The target was the transcriptional regulator MntR from Brachyspira.

Target sequence: MTPILENYLETIYNLEVEKKFKEAIRITDIADLVGRSKASVNTAIKTLSKLGHIKHEHYGDIELTDSGRAIGKDIAERHAIFYYFLTKVLNIDEKIADEEACLIEHAMSRDTVHKFKEFLCDYCKKENILNKQN

Starting nanobody, numbered sequentially along the chain: QVQLVESGGGMVQPGGSLRLSCAASGFTFDLNGLSWVRRAPGKGPEWVSTIINLLPVTSYADSVKGRFTISRDNAKNTLYLQMNSLKPEDTALYYCARTSPRRGSAGEEHWGQGTQVTVSS

All structures and rankings here came from computed predictions, and none from measured binding.

## Variant 1: R103W

The swap R103W, in CDR3, was predicted to bind worse than the starting design, which served as the first reference. The arginine had rested against target K95. With tryptophan, the nanobody could not be placed reliably on the target, so the cause remained uncertain.

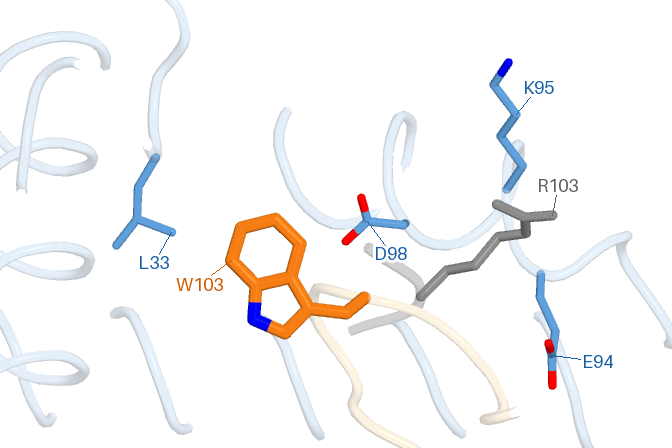
R103W near target L33, E94, K95 and D98, with the old side chain in gray, the new one in orange and target residues in blue. The close-ups each come from a single predicted structure, whose polar contacts are dashed; a bond that most other predictions lack is treated as absent in the text.

## Variant 2: S35L

S35L, in CDR1, ranked worse than the reference. The serine had made no consistent contact with the target, yet the leucine variant had no dependable binding geometry. The larger side chain may have disturbed the nanobody's own packing, although the contacts offered no explanation.

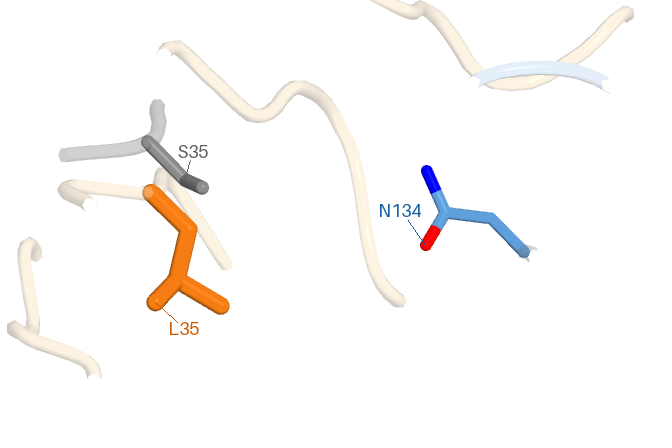
S35L shown with target N134.

## Variant 3: I52F

With I52F in CDR2, the nanobody was expected to be a weaker binder. Isoleucine had packed against target Y84 and L130, a hydrophobic patch suited to an aliphatic side chain. Phenylalanine is also hydrophobic, but its ring may have been too bulky. The modelled complex was too uncertain to confirm this.

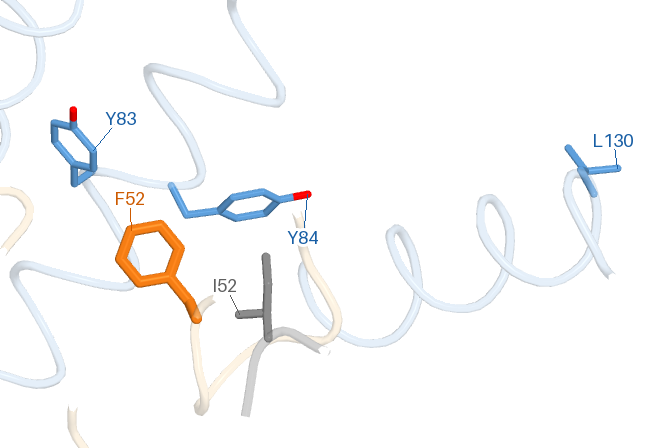
I52F beside target Y83, Y84 and L130.

## Variant 4: T28R

T28R, in CDR1, gave a poorer predicted binder. The compact threonine had lain against target Y13 and V17, and no trustworthy pose emerged for arginine. A long, charged side chain was plausibly a poor match for that largely nonpolar surface.

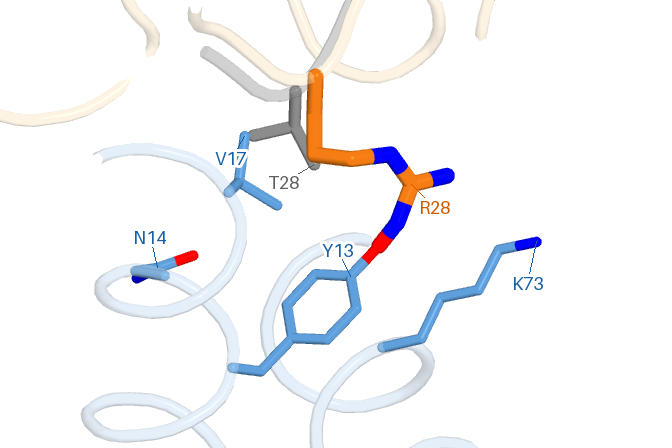
T28R with target Y13, N14, V17 and K73.

## Variant 5: P56D

The CDR2 swap P56D was predicted to bind far better, and this variant became the reference. Proline had only grazed target C121 and K125, whereas aspartate formed a salt bridge with K125.

CDR3 also rearranged. Binder R102 left target E10 and H79 for N14, while binder R103 gained packing and a hydrogen bond with target N7. The benefit could have come from the short acidic side chain pairing with lysine in a geometry that also suited these distant contacts.

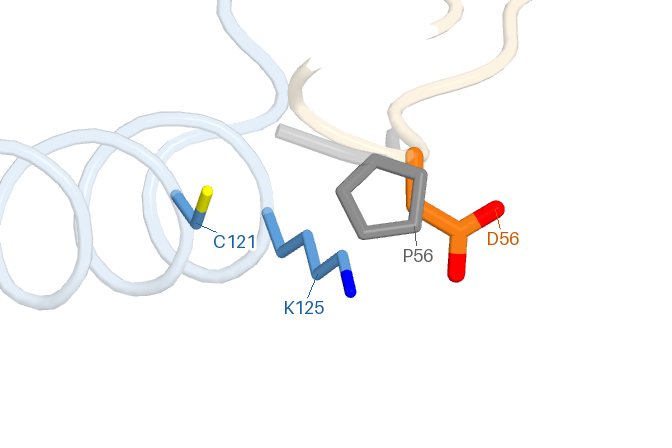
P56D next to target C121 and K125.

## Variant 6: D56E

D56E ranked far worse than the new reference. Glutamate kept the salt bridge with target K125, so that pairing alone was not enough. Binder R103 lost its contacts with target N7, and binder R102 moved from target N14 back to E10 and H79, adding a salt bridge with target E105. The extra methylene may have changed how the whole nanobody was seated.

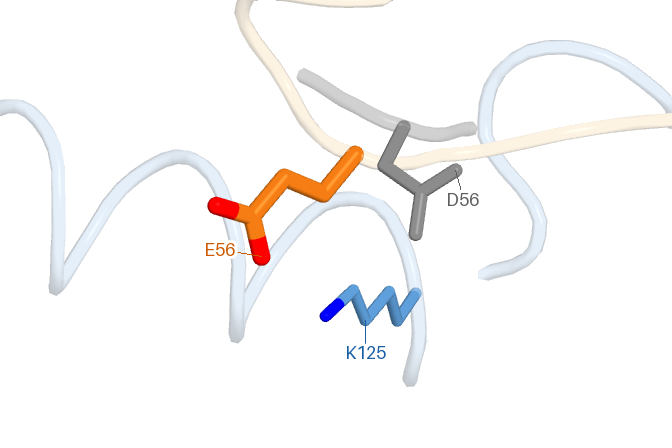
D56E and target K125.

## Variant 7: R103S

R103S, in CDR3, was expected to be a weaker binder. In the reference, this arginine formed a salt bridge with target E10, hydrogen-bonded to N7 and also packed against H79 and C102. Serine lay instead against target K95 and D98, with a hydrogen bond to D98.

Binder R102 moved over to target E10 and H79, but binder G104 lost its backbone hydrogen bond to target D98, and binder A106 came away from target Y83. The long, basic side chain at 103 appeared to help organize the loop.

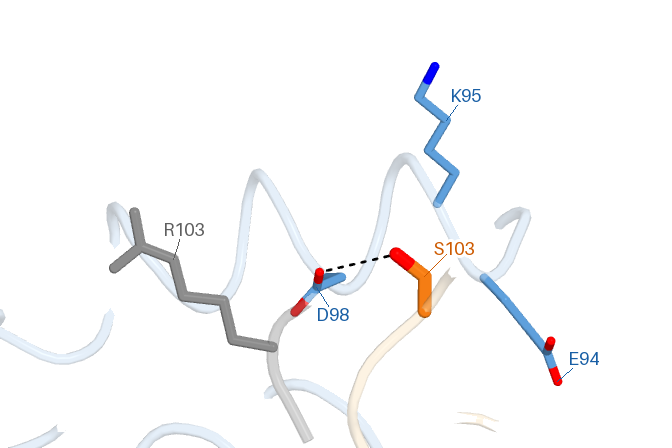
R103S with target E94, K95 and D98, the old binder overlaid on the new pose.

## Variant 8: L54I

L54I, in CDR2, made a far poorer predicted binder. Leucine had reached target E77, A80, I81, Y84 and K117, and isoleucine no longer touched Y84 or K117. Binder D30 also came close to the like-charged target E77, while binder Q1, L31 and R103 lost hydrogen bonds. Because these side chains are isomers, the result pointed to shape: branching nearer the backbone probably filled this site less well.

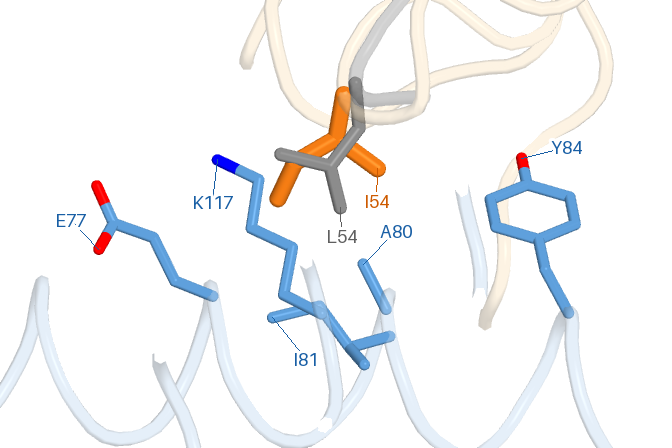
L54I among target E77, A80, I81, Y84 and K117.

## Variant 9: S100V

The variant carrying S100V in CDR3 was predicted to bind far worse. Serine and valine each made only glancing contact with target Y83, and elsewhere binder S25 lost its packing against target K20. These small differences did not explain so large a drop.

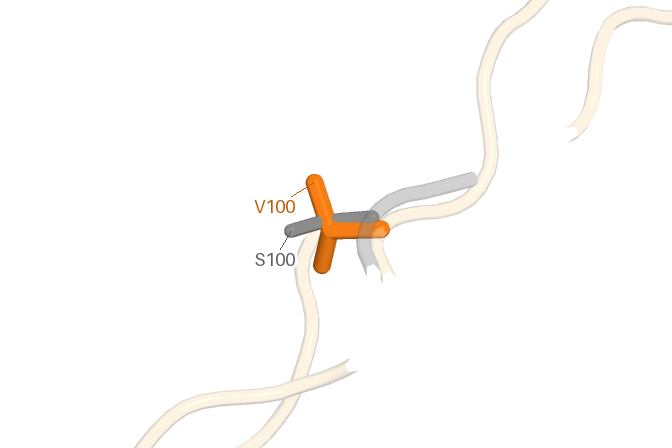
S100V, with no target residue near enough to be drawn.

## Variant 10: R103H

R103H ranked worse than the reference. Histidine gave up arginine's site around target N7 and E10 and settled against K95 and D98, with a backbone hydrogen bond to D98. As with serine, binder R102 shifted to target E10 and H79, and binder G104 and A106 lost contacts. Shorter and mostly uncharged, histidine presumably could replace neither arginine's reach nor its charge.

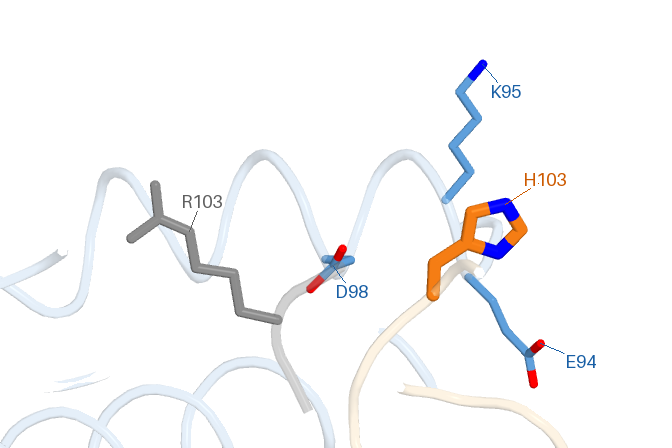
R103H with target E94, K95 and D98, the old binder superimposed on the new pose.

## Variant 11: P101W

P101W, in CDR3, was expected to be a far weaker binder. Tryptophan still packed against target A80, Y83 and Y84, but the backbone hydrogen bond from position 101 to target H79 disappeared. Binder Q1, Q3 and S25 lost hydrogen bonds to target E18 or K20, and binder D30 approached target E77. New contacts from binder L54 and L55 to target K117 did not make up the difference. Proline's compact, rigid ring may have held the backbone in a favorable position.

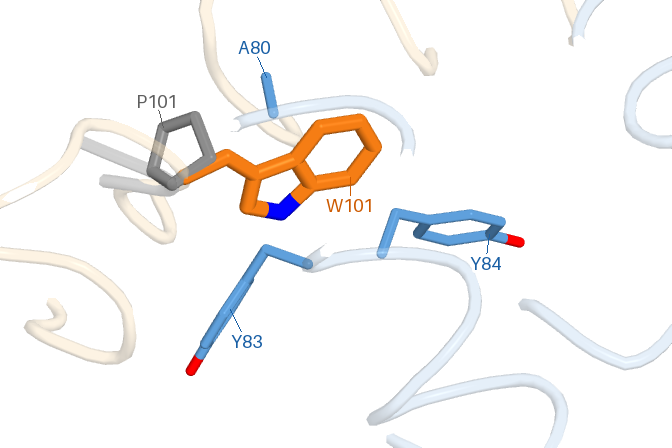
P101W against target A80, Y83 and Y84.

## Variant 12: V57E

The CDR2 swap V57E ranked far worse. Valine had nestled against target C124, K125 and L130, and the glutamate variant yielded no reliable arrangement of the complex. Despite the nearby lysine, this position seemed to need nonpolar packing, where burying a carboxylate would be costly.

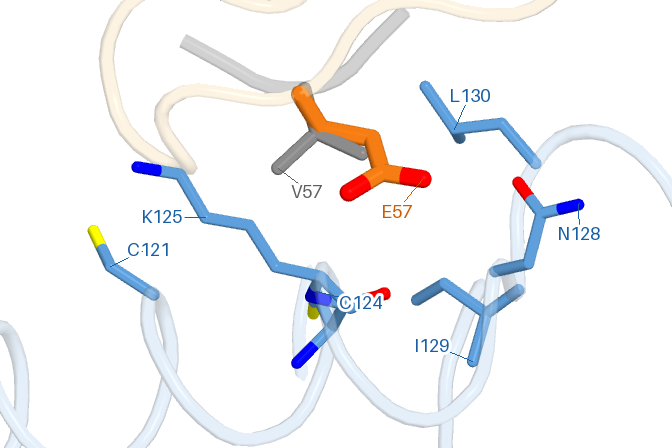
V57E with target C121, C124, K125, N128, I129 and L130.

## Variant 13: P101F

P101F was predicted to bind worse than the reference. Like tryptophan, phenylalanine kept the packing against target A80, Y83 and Y84 but lost the backbone hydrogen bond to H79. Framework contacts with target E18 and K20 were again lost, and binder D30 again neared target E77, although binder T50 and L54 gained contacts. The smaller ring cost less than tryptophan had, consistent with bulk being part of the problem.

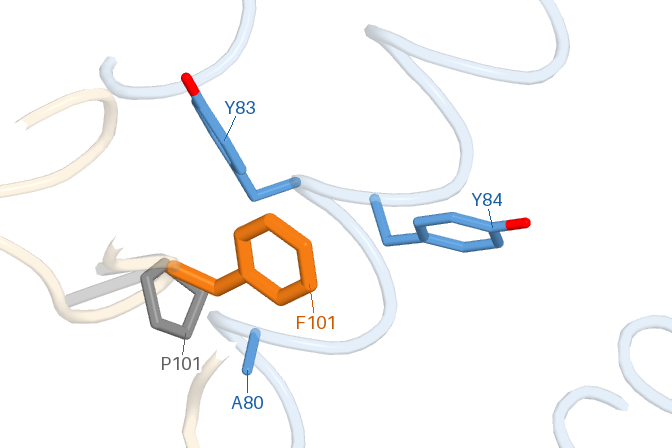
P101F beside target A80, Y83 and Y84.

## Variant 14: L31I

In CDR1, L31I produced a poorer predicted binder. The backbone hydrogen bond to target Y84 survived, but side-chain packing slid from target A76 and E77 to E77 and A80. Binder T28 also lifted off target Y13 and V17. The change in branching may have nudged the loop enough to disturb its neighbors.

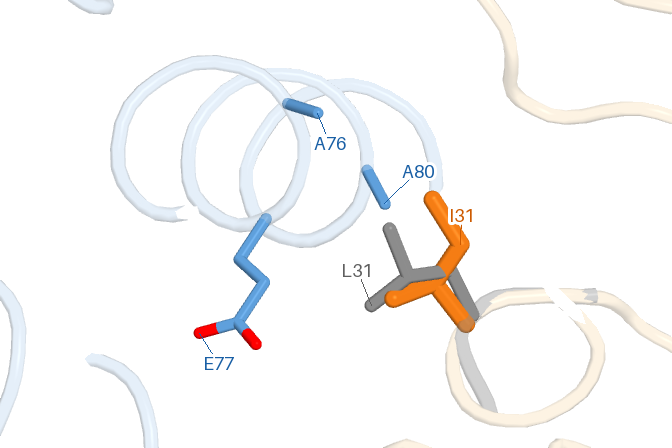
L31I near target A76, E77 and A80.

## Variant 15: N32K

With N32K in CDR1, the nanobody was predicted to bind far worse. Asparagine had only brushed target Y84, and the lysine variant could not be positioned with confidence. So slight a contact did not account for the loss, though asparagine may have supported the loop's shape.

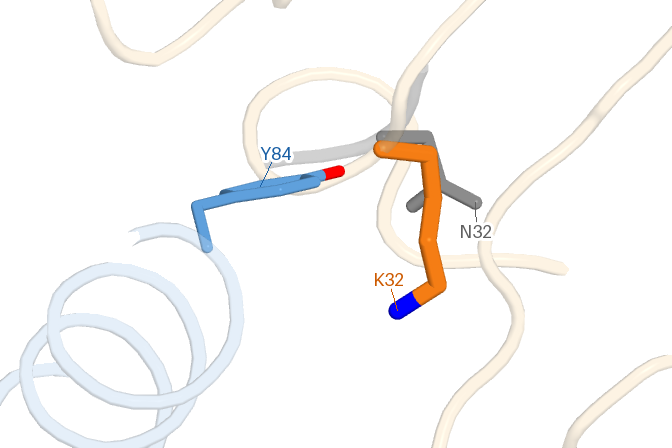
N32K shown with target Y84.

## Variant 16: R103P

R103P was expected to be a weaker binder than the reference. Proline lay against target Y83, E94 and D98, away from arginine's site around N7 and E10. Once more binder R102 moved to target E10 and H79, while binder G104 and A106 lost their contacts with target D98 and Y83. Serine, histidine and proline caused much the same rearrangement, suggesting that the absence of arginine mattered more than what replaced it.

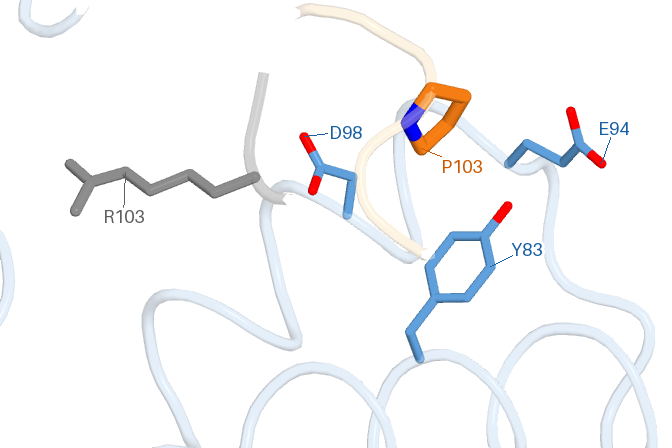
R103P with target Y83, E94 and D98, the old binder laid over the new pose.

## Variant 17: G33E

G33E, in CDR1, ranked better and was carried forward with P56D as the new reference. Glycine had offered a backbone hydrogen bond to target Y84. Glutamate preserved it and added a salt bridge with target K88. That charge pair probably outweighed the contacts lost elsewhere, from binder Q3 and S25 to target K20 and from binder T28 to target Y13.

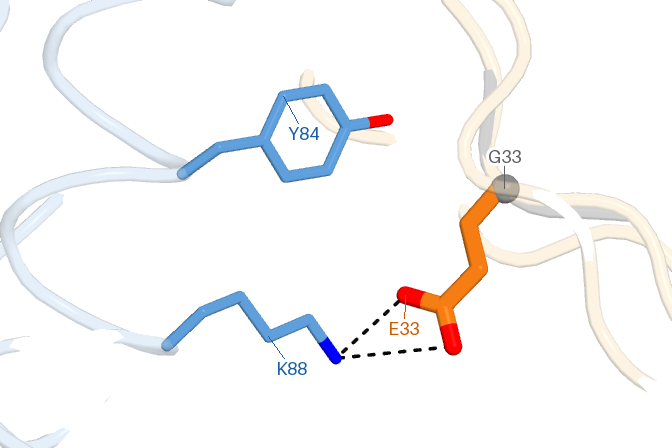
G33E next to target Y84 and K88.

## Variant 18: D30E

D30E, in CDR1, was predicted to bind about as well as the reference and was not kept. Aspartate had scarcely reached target K73, whereas the longer glutamate formed a salt bridge with it. Binder Q3 and T28 gained hydrogen bonds to target K20 and Y13, but T28 stopped packing against target V17. The new pair may have repaid little more than the cost of shedding water and fixing flexible side chains.

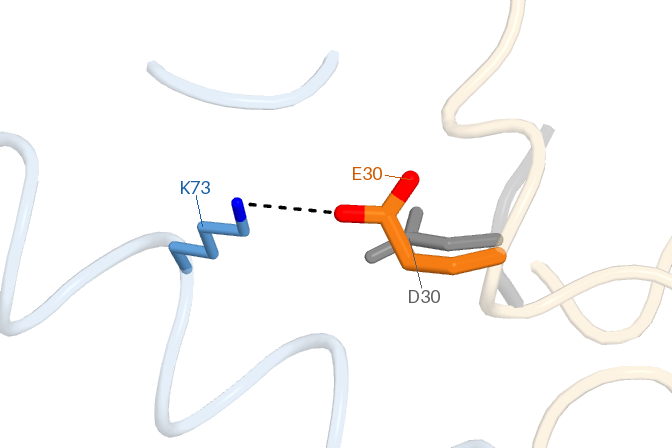
D30E and target K73.

## The best design and the target's preferences

The best design was G33E+P56D, which ranked far better than the start and had a confidently predicted interface.

Final sequence: QVQLVESGGGMVQPGGSLRLSCAASGFTFDLNELSWVRRAPGKGPEWVSTIINLLDVTSYADSVKGRFTISRDNAKNTLYLQMNSLKPEDTALYYCARTSPRRGSAGEEHWGQGTQVTVSS

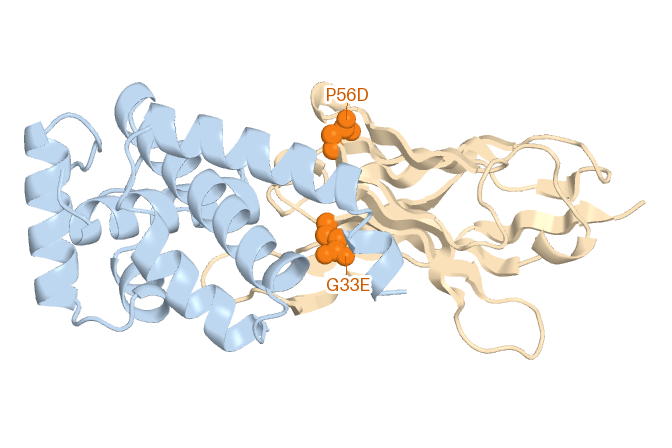
The whole final complex, with the target in pale blue, the binder in pale orange and the side chains changed by G33E+P56D as orange spheres.

The predictions favored a closely fitted nonpolar core. Binder L31 lay against target A76 and E77, and binder L54 against target E77, A80, I81 and K117. Binder I52, L55 and V57 continued the packing across target Y84, L120, C121, C124 and L130. Leucine was preferred to isoleucine at 31 and 54, isoleucine to phenylalanine at 52, and valine to glutamate at 57.

Beside that core, they favored acidic side chains facing target lysines: glutamate at binder position 33 for K88, and aspartate specifically at 56 for K125. A salt bridge did not guarantee a gain, as glutamate at 30 and 56 showed.

In CDR3, they favored proline at 101, whose backbone hydrogen-bonded to target H79, and arginine at 103, which reached target N7, E10, H79 and C102. They argued against aromatic rings at 101, against every replacement tried at 103, and against the larger side chains tried at binder N32, S35 and S100, even though those positions had little direct contact with the target.